The target was a ChrR-like cupin domain-containing protein from the Terrabacteria group.

Target sequence: MAYRYILDLQQEATIQAKEVVSRLLHREGGVRTRIFAFDAGQELAAHSAAHPAILQVLSGQGRLTLGEAKPGTWVHMPAGLVHAIRAESPLTLLLISLPKE

Starting antibody Fv, with heavy (HC) and light (LC) chains each numbered sequentially: VH: QVQLVQSGAEVKKPGSSVKVSCKASGGNFDKYIYSWVRQAPGQGLEYLGYIVPIVDVENYNEKFKGRVTITADKSTSTAYMELSSLRSEDTAVYYCARQGFTGSYVRRSENVWGQGTMVTVSS VL: DVVMTQSPLSLPVTLGQPASISCRSSQSNVYDGILNFFNWFQQRPGQSPRRLIYKISYRDSGVPDRFSGSGSGTDFTLKISRVEAEDVGVYYCMQYLGSLYTFGQGTKLEIK

Structure prediction before any mutation:
């Protein structure tokens, strides 16, 4: 029996000045889990993906194309949904990419 | 100032593959959209697909049906396009372009094109 | 399945006169309040394309104010108020529809 255990997700990525940091935390069964750390003012440009994804804000404040981002914000993004992210404060979020279908 | 510099011209036989590189200067490589577009001699522009390296997302024109693969290497700031099972109809100039927004989502974007790479497919 | 249709395909123009190029999309692609990603590109002879207009009507950096874009829904227009010799080339519309960008077939502008 194998599992992946991370006690504190926010320890997996550190806010770095004027950067967006991403790390792949886990990949199994077509599911990919990444953590992102944005310094204030950083952005991720608008795009879409051919597979669905879940976005979970862990800390900080920001804007999504879809609305406000704050701790506890959770978004299911269907395949083809155009989205972008802008950090208004240091922002940490989790992205879980799901398999097509 | 951002520049996209592509690899040199190639002559290929039908059935083979070609991989074109597109090296970006100017930093912040992985948070932009990198697109590939081709232009057959005397014809218009045809969109092949794009990649967004920081989220590891790519999208392809269905016309190419698994023949095109777009990748990126953050450590070298380079995007790649590989086209397999080449046919004479694939003879074209292949362009890379950086698309997307820099700074604010709604206010401005930069669009920069590479110089183009001629790929000739002949027997 | 998306088709971008430009009109005219060939456009001879006298220097100093206005020019107008139309582009029609086979479908509208407005997604949940996201701005329309409609663009115009210019390709001068022997050069890579360059973007002139993005988001229907916004001029890119360094594009002269004689270029303007307009439109809504499925119908879009690029206008040149006074054509200059440097404007010779092929003009393409392009729109983000579904998961991919699609180009029109191009309009060749020539000085007569």
């Amino acid at each position: 029996m194998a599992y992946r255990y991370i006690l504190d997700l926010q320890q997996e990525a550190t806010i770095q000045a004027k950067e967006v940091v991403s790390r792949l935390l886990h990949r199994e069964g077509g599911v990919r889990t990444r953590i992102f750390a944005f310094d204030a003012g950083q952005e991720l440009a608008a795009h879409s993906a051919a597979h669905p994804a879940i976005l979970q804000v862990l800390s900080g404040q920001g804007r999504l194309t879809l609305g406000e981002a704050k701790p506890g914000t959770w978004v299911h993004m269907p395949a083809g949904l155009v989205h972008a992210i802008r950090a208004e404060s240091p922002l940490t979020l989790l992205l879980i990419s799901l398999p097509k279908e | 100032q951002v520049q996209l510099v592509q690899s040199g011209a190639e002559v290929k036989k039908p059935g083979s593959s070609v991989k074109v590189s597109c090296k970006a200067s100017g930093g912040n490589f992985d948070k932009y959209i990198y697109s590939w577009v081709r232009q057959a001699p005397g014809q218009g522009l045809e969109y092949l697909g794009y990649i967004v390296p920081i989220v590891d997302v790519e999208n392809y024109n269905e016309k190419f049906k698994g023949r095109v693969t777009i990748t990126a290497d953050k450590s070298t700031s380079t995007a790649y396009m590989e086209l397999s099972s080449l046919r004479s109809e694939d003879t074209a100039v292949y362009y890379c372009a950086r698309q997307g927004f820099t700074g604010s989502y709604v206010r401005r974007s930069e669009n920069v094109w590479g110089q183009g790479t001629m790929v000739t497919v002949s027997s | 399945d998306v088709v971008m249709t430009q009109s005219p395909l060939s456009l001879p123009v006298t220097l100093g006169q206005p020019a107008s190029i139309s582009c029609r999309s086979s479908q509208s692609n407005v997604y949940d309040g996201i701005l329309n990603f409609f663009n115009w590109f210019q390709q001068r002879p022997g050069q890579s394309p360059r973007r002139l207009i993005y988001k229907i009507s916004y001029r890119d950096s360094g594009v002269p104010d004689r270029f303007s874009g307009s439109g809504s829904g499925t119908d879009f227009t690029l206008k040149i108020s006074r054509v200059e010799a440097e404007d010779v080339g092929v003009y393409y519309c392009m729109q983000y529809l579904g998961s991919l960008y699609t180009f029109g077939q191009g309009t060749k502008l020539e000085i007569k």

All structures and effects described here came from computational prediction, and none was measured.

The first mutant had histidine in place of LC Tyr31, and its predicted affinity was essentially unchanged. The tyrosine had rested against target Leu81, whereas the histidine found no lasting partner. LC Tyr96 gained a hydrogen bond to the backbone of target Ser48, which may have offset the loss. The starting design remained the reference.

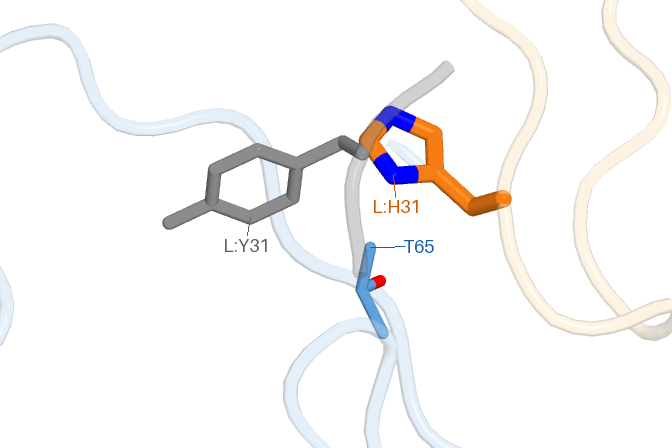
Histidine (orange) in place of LC Tyr31 (gray), with target Thr65 in blue. Throughout, dashed lines are the polar contacts of just the one model drawn; a bond that most other predictions lack is treated as absent in the text.

Isoleucine in place of HC Val52, together with valine in place of HC Ile54, was expected to enhance affinity. HC residue 52 stayed against target His47. The shorter HC Val54 still met target Val20, Phe36 and Leu44, added Val21, and hydrogen-bonded through its backbone to Ser22. HC Lys31 also reached target Lys18 and Val20. The pair may have seated the binder better on these strands, and the mutant became the reference.

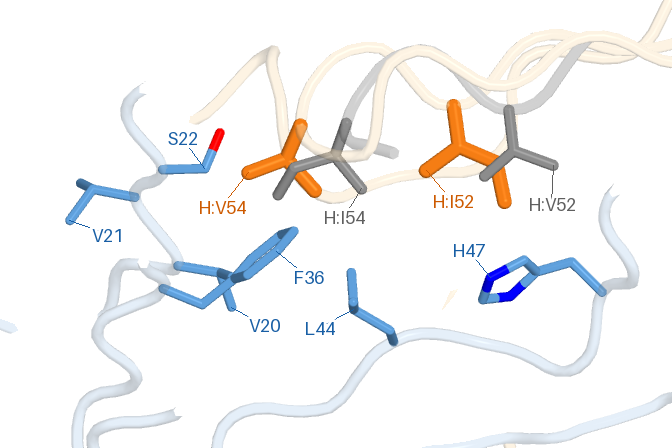
Isoleucine in place of HC Val52 and valine in place of HC Ile54, with target Val20, Ser22, Phe36, Leu44 and His47.

Glutamine in place of HC Ile52 and glutamate in place of LC Tyr96 were strongly disfavored by the calculation. Both original residues had touched target His47, and the tyrosine had also contacted target Val82 and hydrogen-bonded to Ser48. The mutant could not be placed reliably, so poorer packing by the more polar side chains was only a possible explanation.

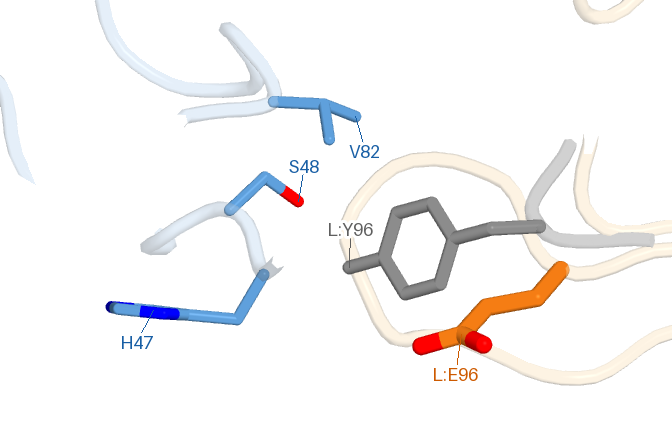
Glutamate in place of LC Tyr96, with target His47, Ser48 and Val82.

With valine in place of HC Thr102, predicted affinity was much higher. The threonine had made a hydrogen bond through its backbone to target Glu43. Valine, similar in shape but with a methyl replacing the hydroxyl, settled against target Val20 and Leu44, a nonpolar patch that probably suited it better. Next door, HC Phe101 gained a main-chain hydrogen bond with target Ala45 and contact with His47. HC Lys31 lost several interactions, but the mutation was carried forward.

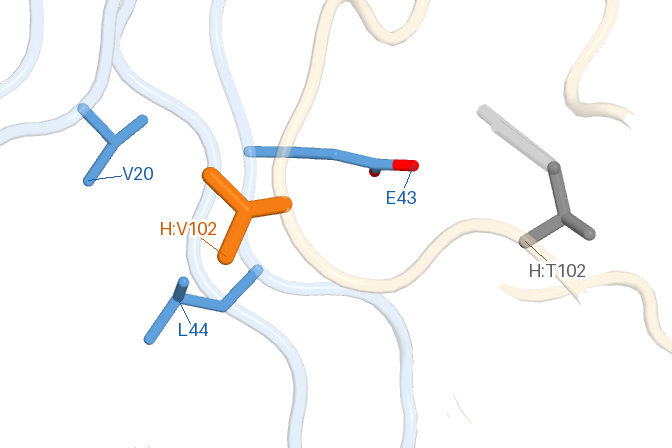
Valine in place of HC Thr102, with target Val20, Glu43 and Leu44.

A mutant with methionine in place of HC Lys31 and leucine in place of HC Tyr105 was expected to be a weaker binder. The lysine had hydrogen-bonded to the backbone of target Val20. The tyrosine had lain across target Gly41, Gln42, Glu43 and Arg86, with hydrogen bonds to the Gly41 and Ala87 backbones. Neither nonpolar replacement held a contact, and HC Asp56 lost its salt bridge to target Arg34. Any of these losses could have contributed.

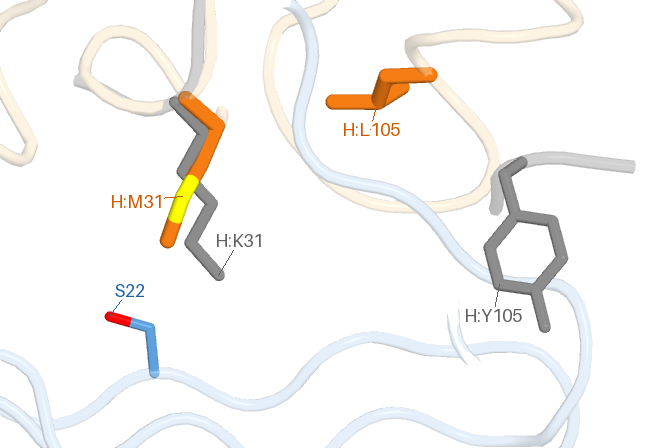
Methionine in place of HC Lys31 and leucine in place of HC Tyr105, with target Ser22.

Asparagine in place of HC Phe101, combined with valine in place of HC Gly103, was expected to reduce affinity sharply. The phenylalanine had covered target Leu44, Ala45 and His47, and the two binder positions had paired backbone to backbone with target Ala45 and Glu43, respectively. No trustworthy complex emerged for the mutant. Losing the ring or adding a branched side chain might have upset that pairing.

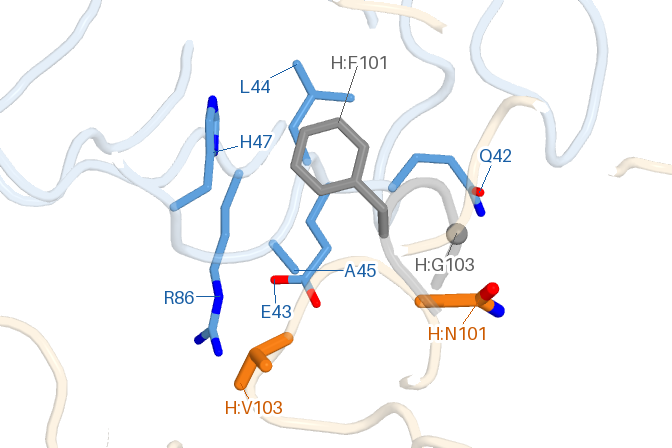
Asparagine in place of HC Phe101 and valine in place of HC Gly103, with target Glu43, Leu44, Ala45 and His47.

For lysine in place of HC Asp56 plus tyrosine in place of LC Gly98, predicted affinity was far lower. The aspartate had formed salt bridges with target Arg27, Arg32 and Arg34, while the glycine had only grazed target Val82. The mutant's binding geometry was uncertain. Repulsion between lysine and the arginines was a plausible cause, although the bulky tyrosine could also have interfered.

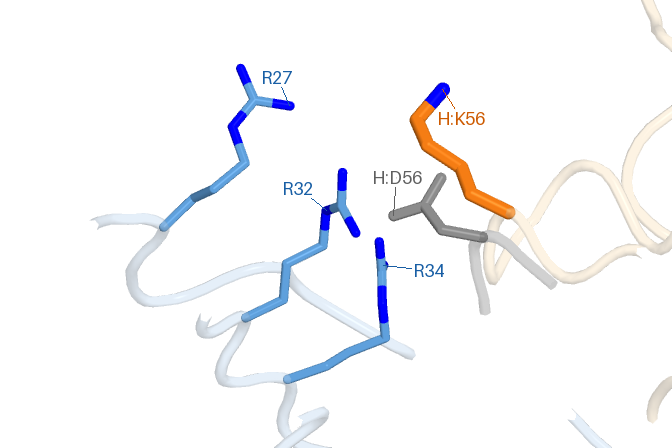
Lysine in place of HC Asp56, with target Arg27, Arg32 and Arg34.

Methionine in place of HC Val55 and serine in place of HC Gly103 gave a mutant expected to bind much more weakly. Methionine extended beyond the valine's partner, target Phe36, to Leu44 and His47. However, the serine lacked the glycine's main-chain bond with target Glu43, HC Phe101 lost its own with target Ala45, and HC Val102 left target Val20. Extra packing in one loop apparently could not compensate for loosening another.

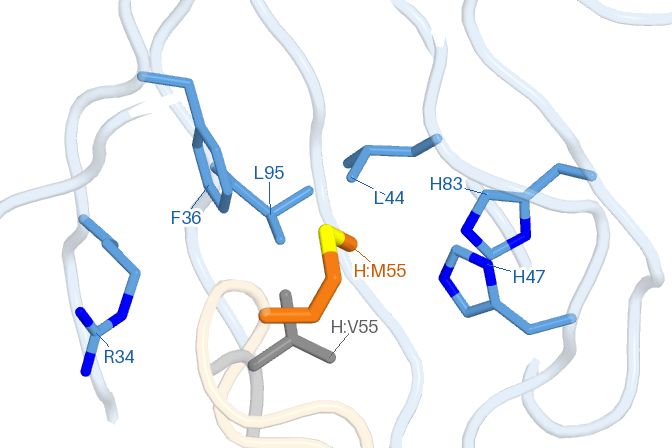
Methionine in place of HC Val55, with target Arg34, Phe36, Leu44 and His47.

Lysine in place of HC Gly103, with asparagine in place of LC Leu97, was favored by the calculation. The lysine preserved the main-chain bond with target Glu43 and added packing and a salt bridge to the same residue. LC residue 97 had no persistent contact in either form, though the backbone of LC Gly98 gained a hydrogen bond to target Ser48. Charge pairing offered the most direct explanation, but it was not tested alone. Both mutations entered the reference.

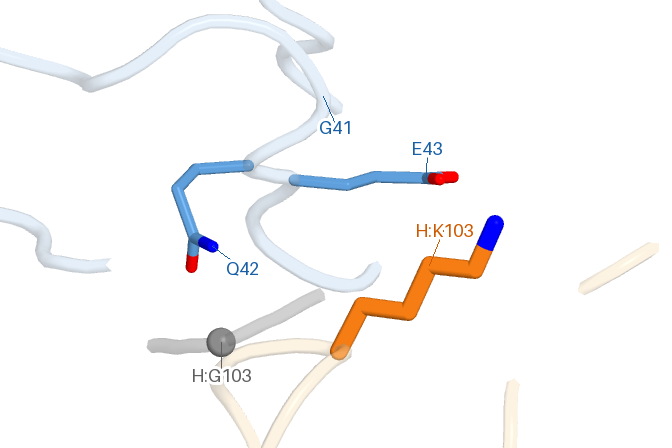
Lysine in place of HC Gly103, with target Gly41, Gln42 and Glu43.

Lysine in place of HC Glu58 and valine in place of LC Leu35 lowered predicted affinity. The glutamate had only brushed target Arg32 and Ala50, and the lysine made no stable contact. LC residue 35 was unengaged before and after. These contacts explained little, although a positive charge near target Arg32 may have been unfavorable.

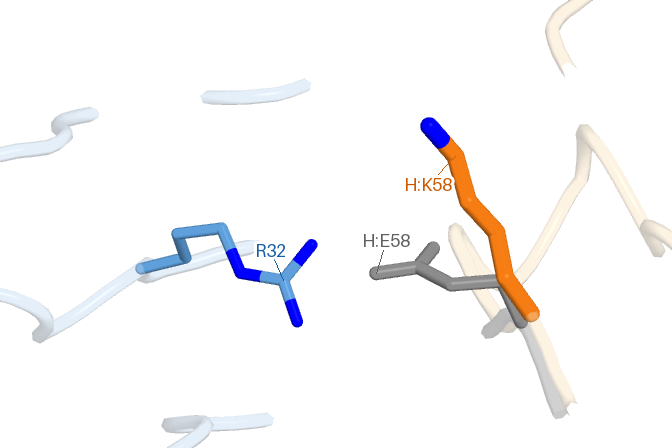
Lysine in place of HC Glu58, with target Arg32.

The next mutant carried alanine in place of HC Val55 and threonine in place of HC Asn59, and the calculation strongly disfavored it. Alanine still touched target Phe36, but threonine did not reproduce the asparagine's hydrogen bond to the backbone of target Ser48. The binder shifted, gaining some contacts while HC Phe101 lost its packing against target Leu44 and its bond with Ala45. One or both original residues may have helped set the binder's orientation.

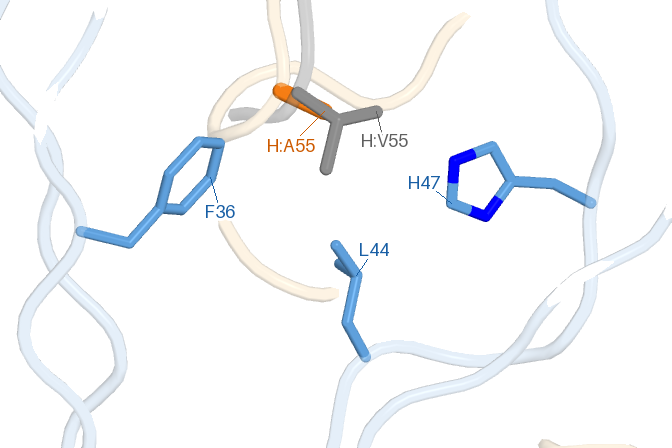
Alanine in place of HC Val55, with target Phe36, Leu44 and His47.

Tyrosine in place of HC Ser104, lysine in place of LC Tyr31 and serine in place of LC Tyr96 were together expected to reduce affinity greatly. The new tyrosine traded a hydrogen bond to target Gln42 for one to the Gly41 backbone and leaned on both residues, while HC Val102 came away from target Val20. LC residue 31 remained unengaged, and LC residue 96 lost only glancing contacts. These changes did not clearly account for so large an effect.

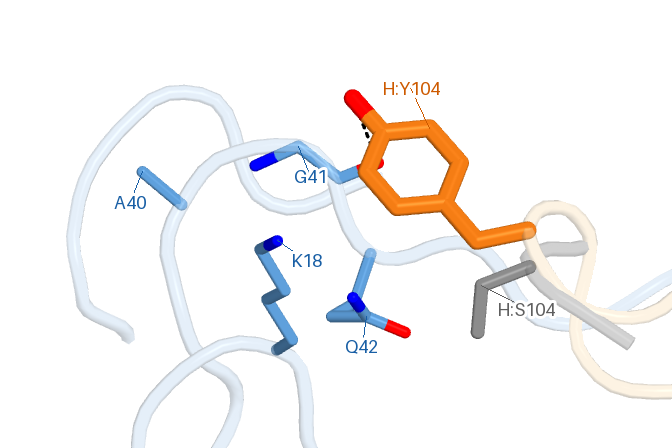
Tyrosine in place of HC Ser104, with target Lys18, Gly41 and Gln42.

With alanine in place of HC Val102 as its only mutation, the antibody was expected to be a weaker binder. Valine had sat against target Val20, whereas alanine merely skimmed Val20, Glu43 and Leu44. HC Ser104 also lost its hydrogen bond to target Gln42. Taken with the earlier threonine comparison, this suggested that the position needed both nonpolar character and enough bulk to reach the surface.

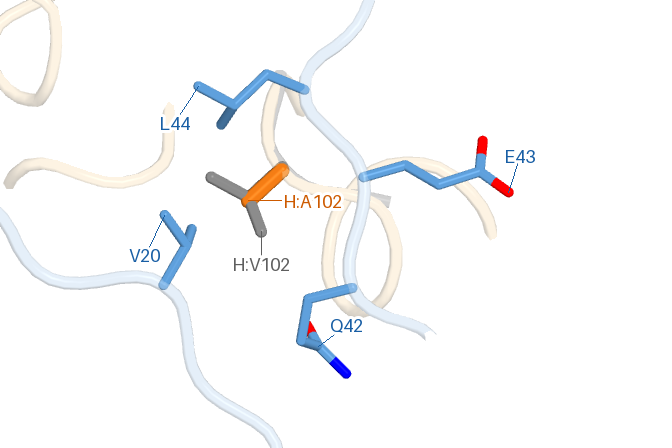
Alanine in place of HC Val102, with target Val20, Gln42, Glu43 and Leu44.

Histidine in place of both HC Lys103 and HC Tyr105 left predicted affinity much lower. HC His103 kept only a faint touch on target Glu43, without the lysine's salt bridge or main-chain bond, and HC Phe101 lost its bond with target Ala45 and its contact with His47. HC Tyr105 had been marginal in this reference, and its replacement was unengaged. The contacts pointed toward HC residue 103, though the mutations were not separated.

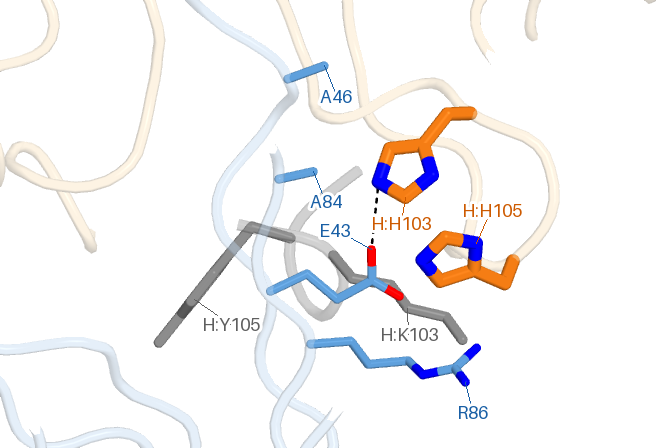
Histidine in place of HC Lys103 and HC Tyr105, with target Glu43, Ala46, Ala84 and Arg86.

Asparagine in place of HC Lys31 and leucine in place of HC Val54 produced a mutant expected to be a stronger binder. Leucine kept the hydrogen bond from its backbone to target Ser22 and added packing against Val20 and Ser22. The asparagine gave up the lysine's salt bridge with target Glu19 and its contact with Val20. Leucine's longer reach may have outweighed those losses, and this mutant became the reference.

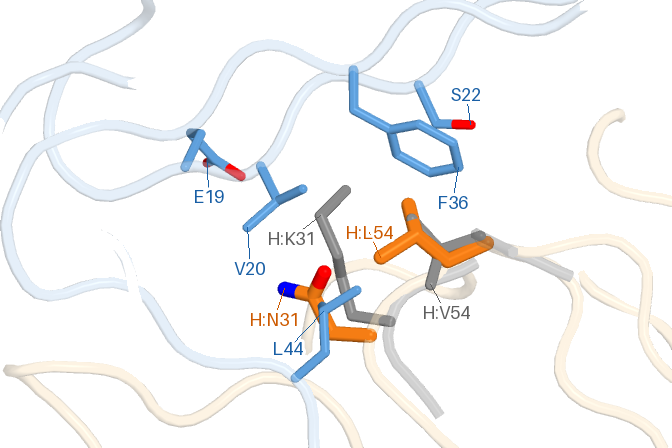
Asparagine in place of HC Lys31 and leucine in place of HC Val54, with target Glu19, Val20, Ser22 and Phe36.

Valine in place of LC Ile34, threonine in place of LC Asn36 and alanine in place of LC Leu100 raised predicted affinity. Where isoleucine had scarcely reached target Ala46 and Thr65, valine nestled against Ala46 and Ala84. The threonine lightly touched target Ala46, and LC residue 100 stayed unengaged. HC Asn28, Asn31 and Ser104 gained hydrogen bonds along target Lys18 to Val20, while HC Ile52 left target His47. Shorter side chains may have allowed a closer approach. All three were kept.

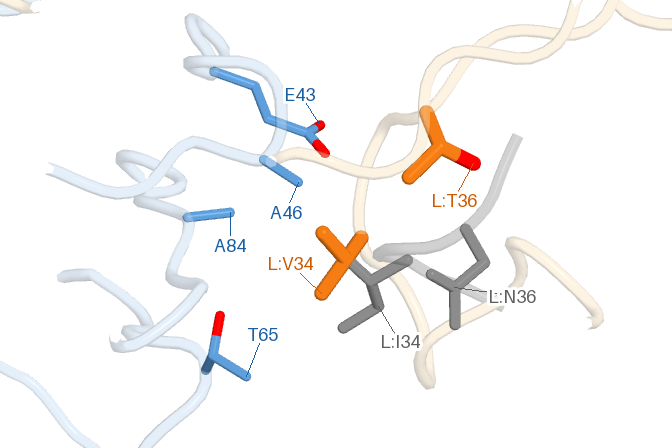
Valine in place of LC Ile34 and threonine in place of LC Asn36, with target Glu43, Ala46, Thr65 and Ala84.

Arginine in place of HC Phe101, with asparagine in place of both HC Tyr105 and LC Gly98, was heavily disfavored by the calculation. Arginine retained none of the phenylalanine's contacts with target Leu44, Ala45 and His47, and LC Asn98 lost the glycine's backbone hydrogen bonds to target Ser48. HC residue 105 remained peripheral. The binder moved, and HC Val102 parted from target Val20, plausibly because two anchoring points had gone at once.

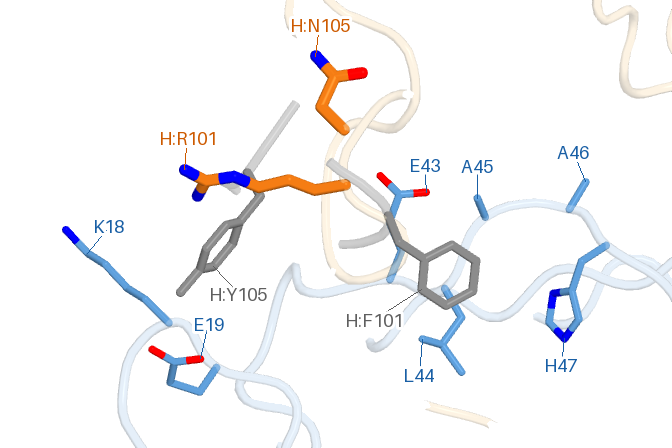
Arginine in place of HC Phe101 and asparagine in place of HC Tyr105, with target Glu43, Leu44, Ala45 and His47.

The best design overall carried HC Asn31, Ile52, Leu54, Val102 and Lys103 with LC Val34, Thr36, Asn97 and Ala100. Its interface was modelled with confidence, and its predicted affinity was much higher than that of the starting design.

Final sequence: VH: QVQLVQSGAEVKKPGSSVKVSCKASGGNFDNYIYSWVRQAPGQGLEYLGYIIPLVDVENYNEKFKGRVTITADKSTSTAYMELSSLRSEDTAVYYCARQGFVKSYVRRSENVWGQGTMVTVSS VL: DVVMTQSPLSLPVTLGQPASISCRSSQSNVYDGVLTFFNWFQQRPGQSPRRLIYKISYRDSGVPDRFSGSGSGTDFTLKISRVEAEDVGVYYCMQYNGSAYTFGQGTKLEIK

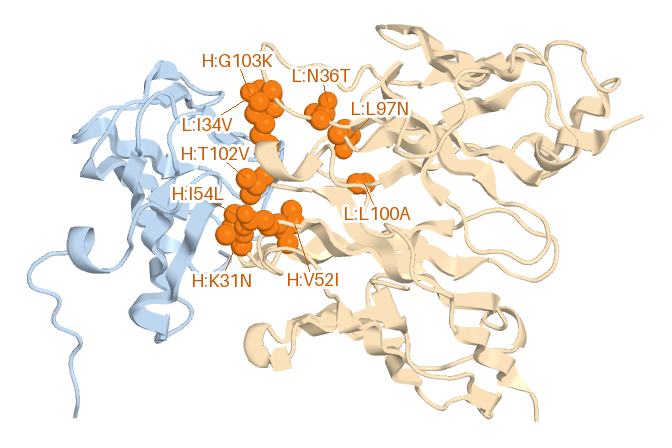
The final complex, with the target in pale blue, the binder in pale orange and side chains that differ from the start as orange spheres.

The predictions favored a binder that followed target Glu43 to Ser48 with main-chain hydrogen bonds, supplied by HC Lys103, HC Phe101, LC Leu35 and LC Gly98. The clearest side-chain preference was for valine at HC 102, against target Val20, since single mutations placed it above both threonine and alanine.

The other preferences rested on combined mutations and were less certain. The calculation favored an aromatic ring at HC 101 over target Leu44 and His47, lysine at HC 103 beside target Glu43, and a small polar residue at HC 104 near target Gln42. It also favored leucine and valine at HC 54 and 55 around target Phe36, an acid at HC 56 facing target Arg32 and Arg34, and a compact nonpolar residue at LC 34 against target Ala46 and Ala84. The predictions argued against positive charge at HC 56 or 58, against polar replacements for HC Phe101 or LC Tyr96, and against extra side-chain packing that came at the cost of the main-chain bonds to target Glu43 and Ala45.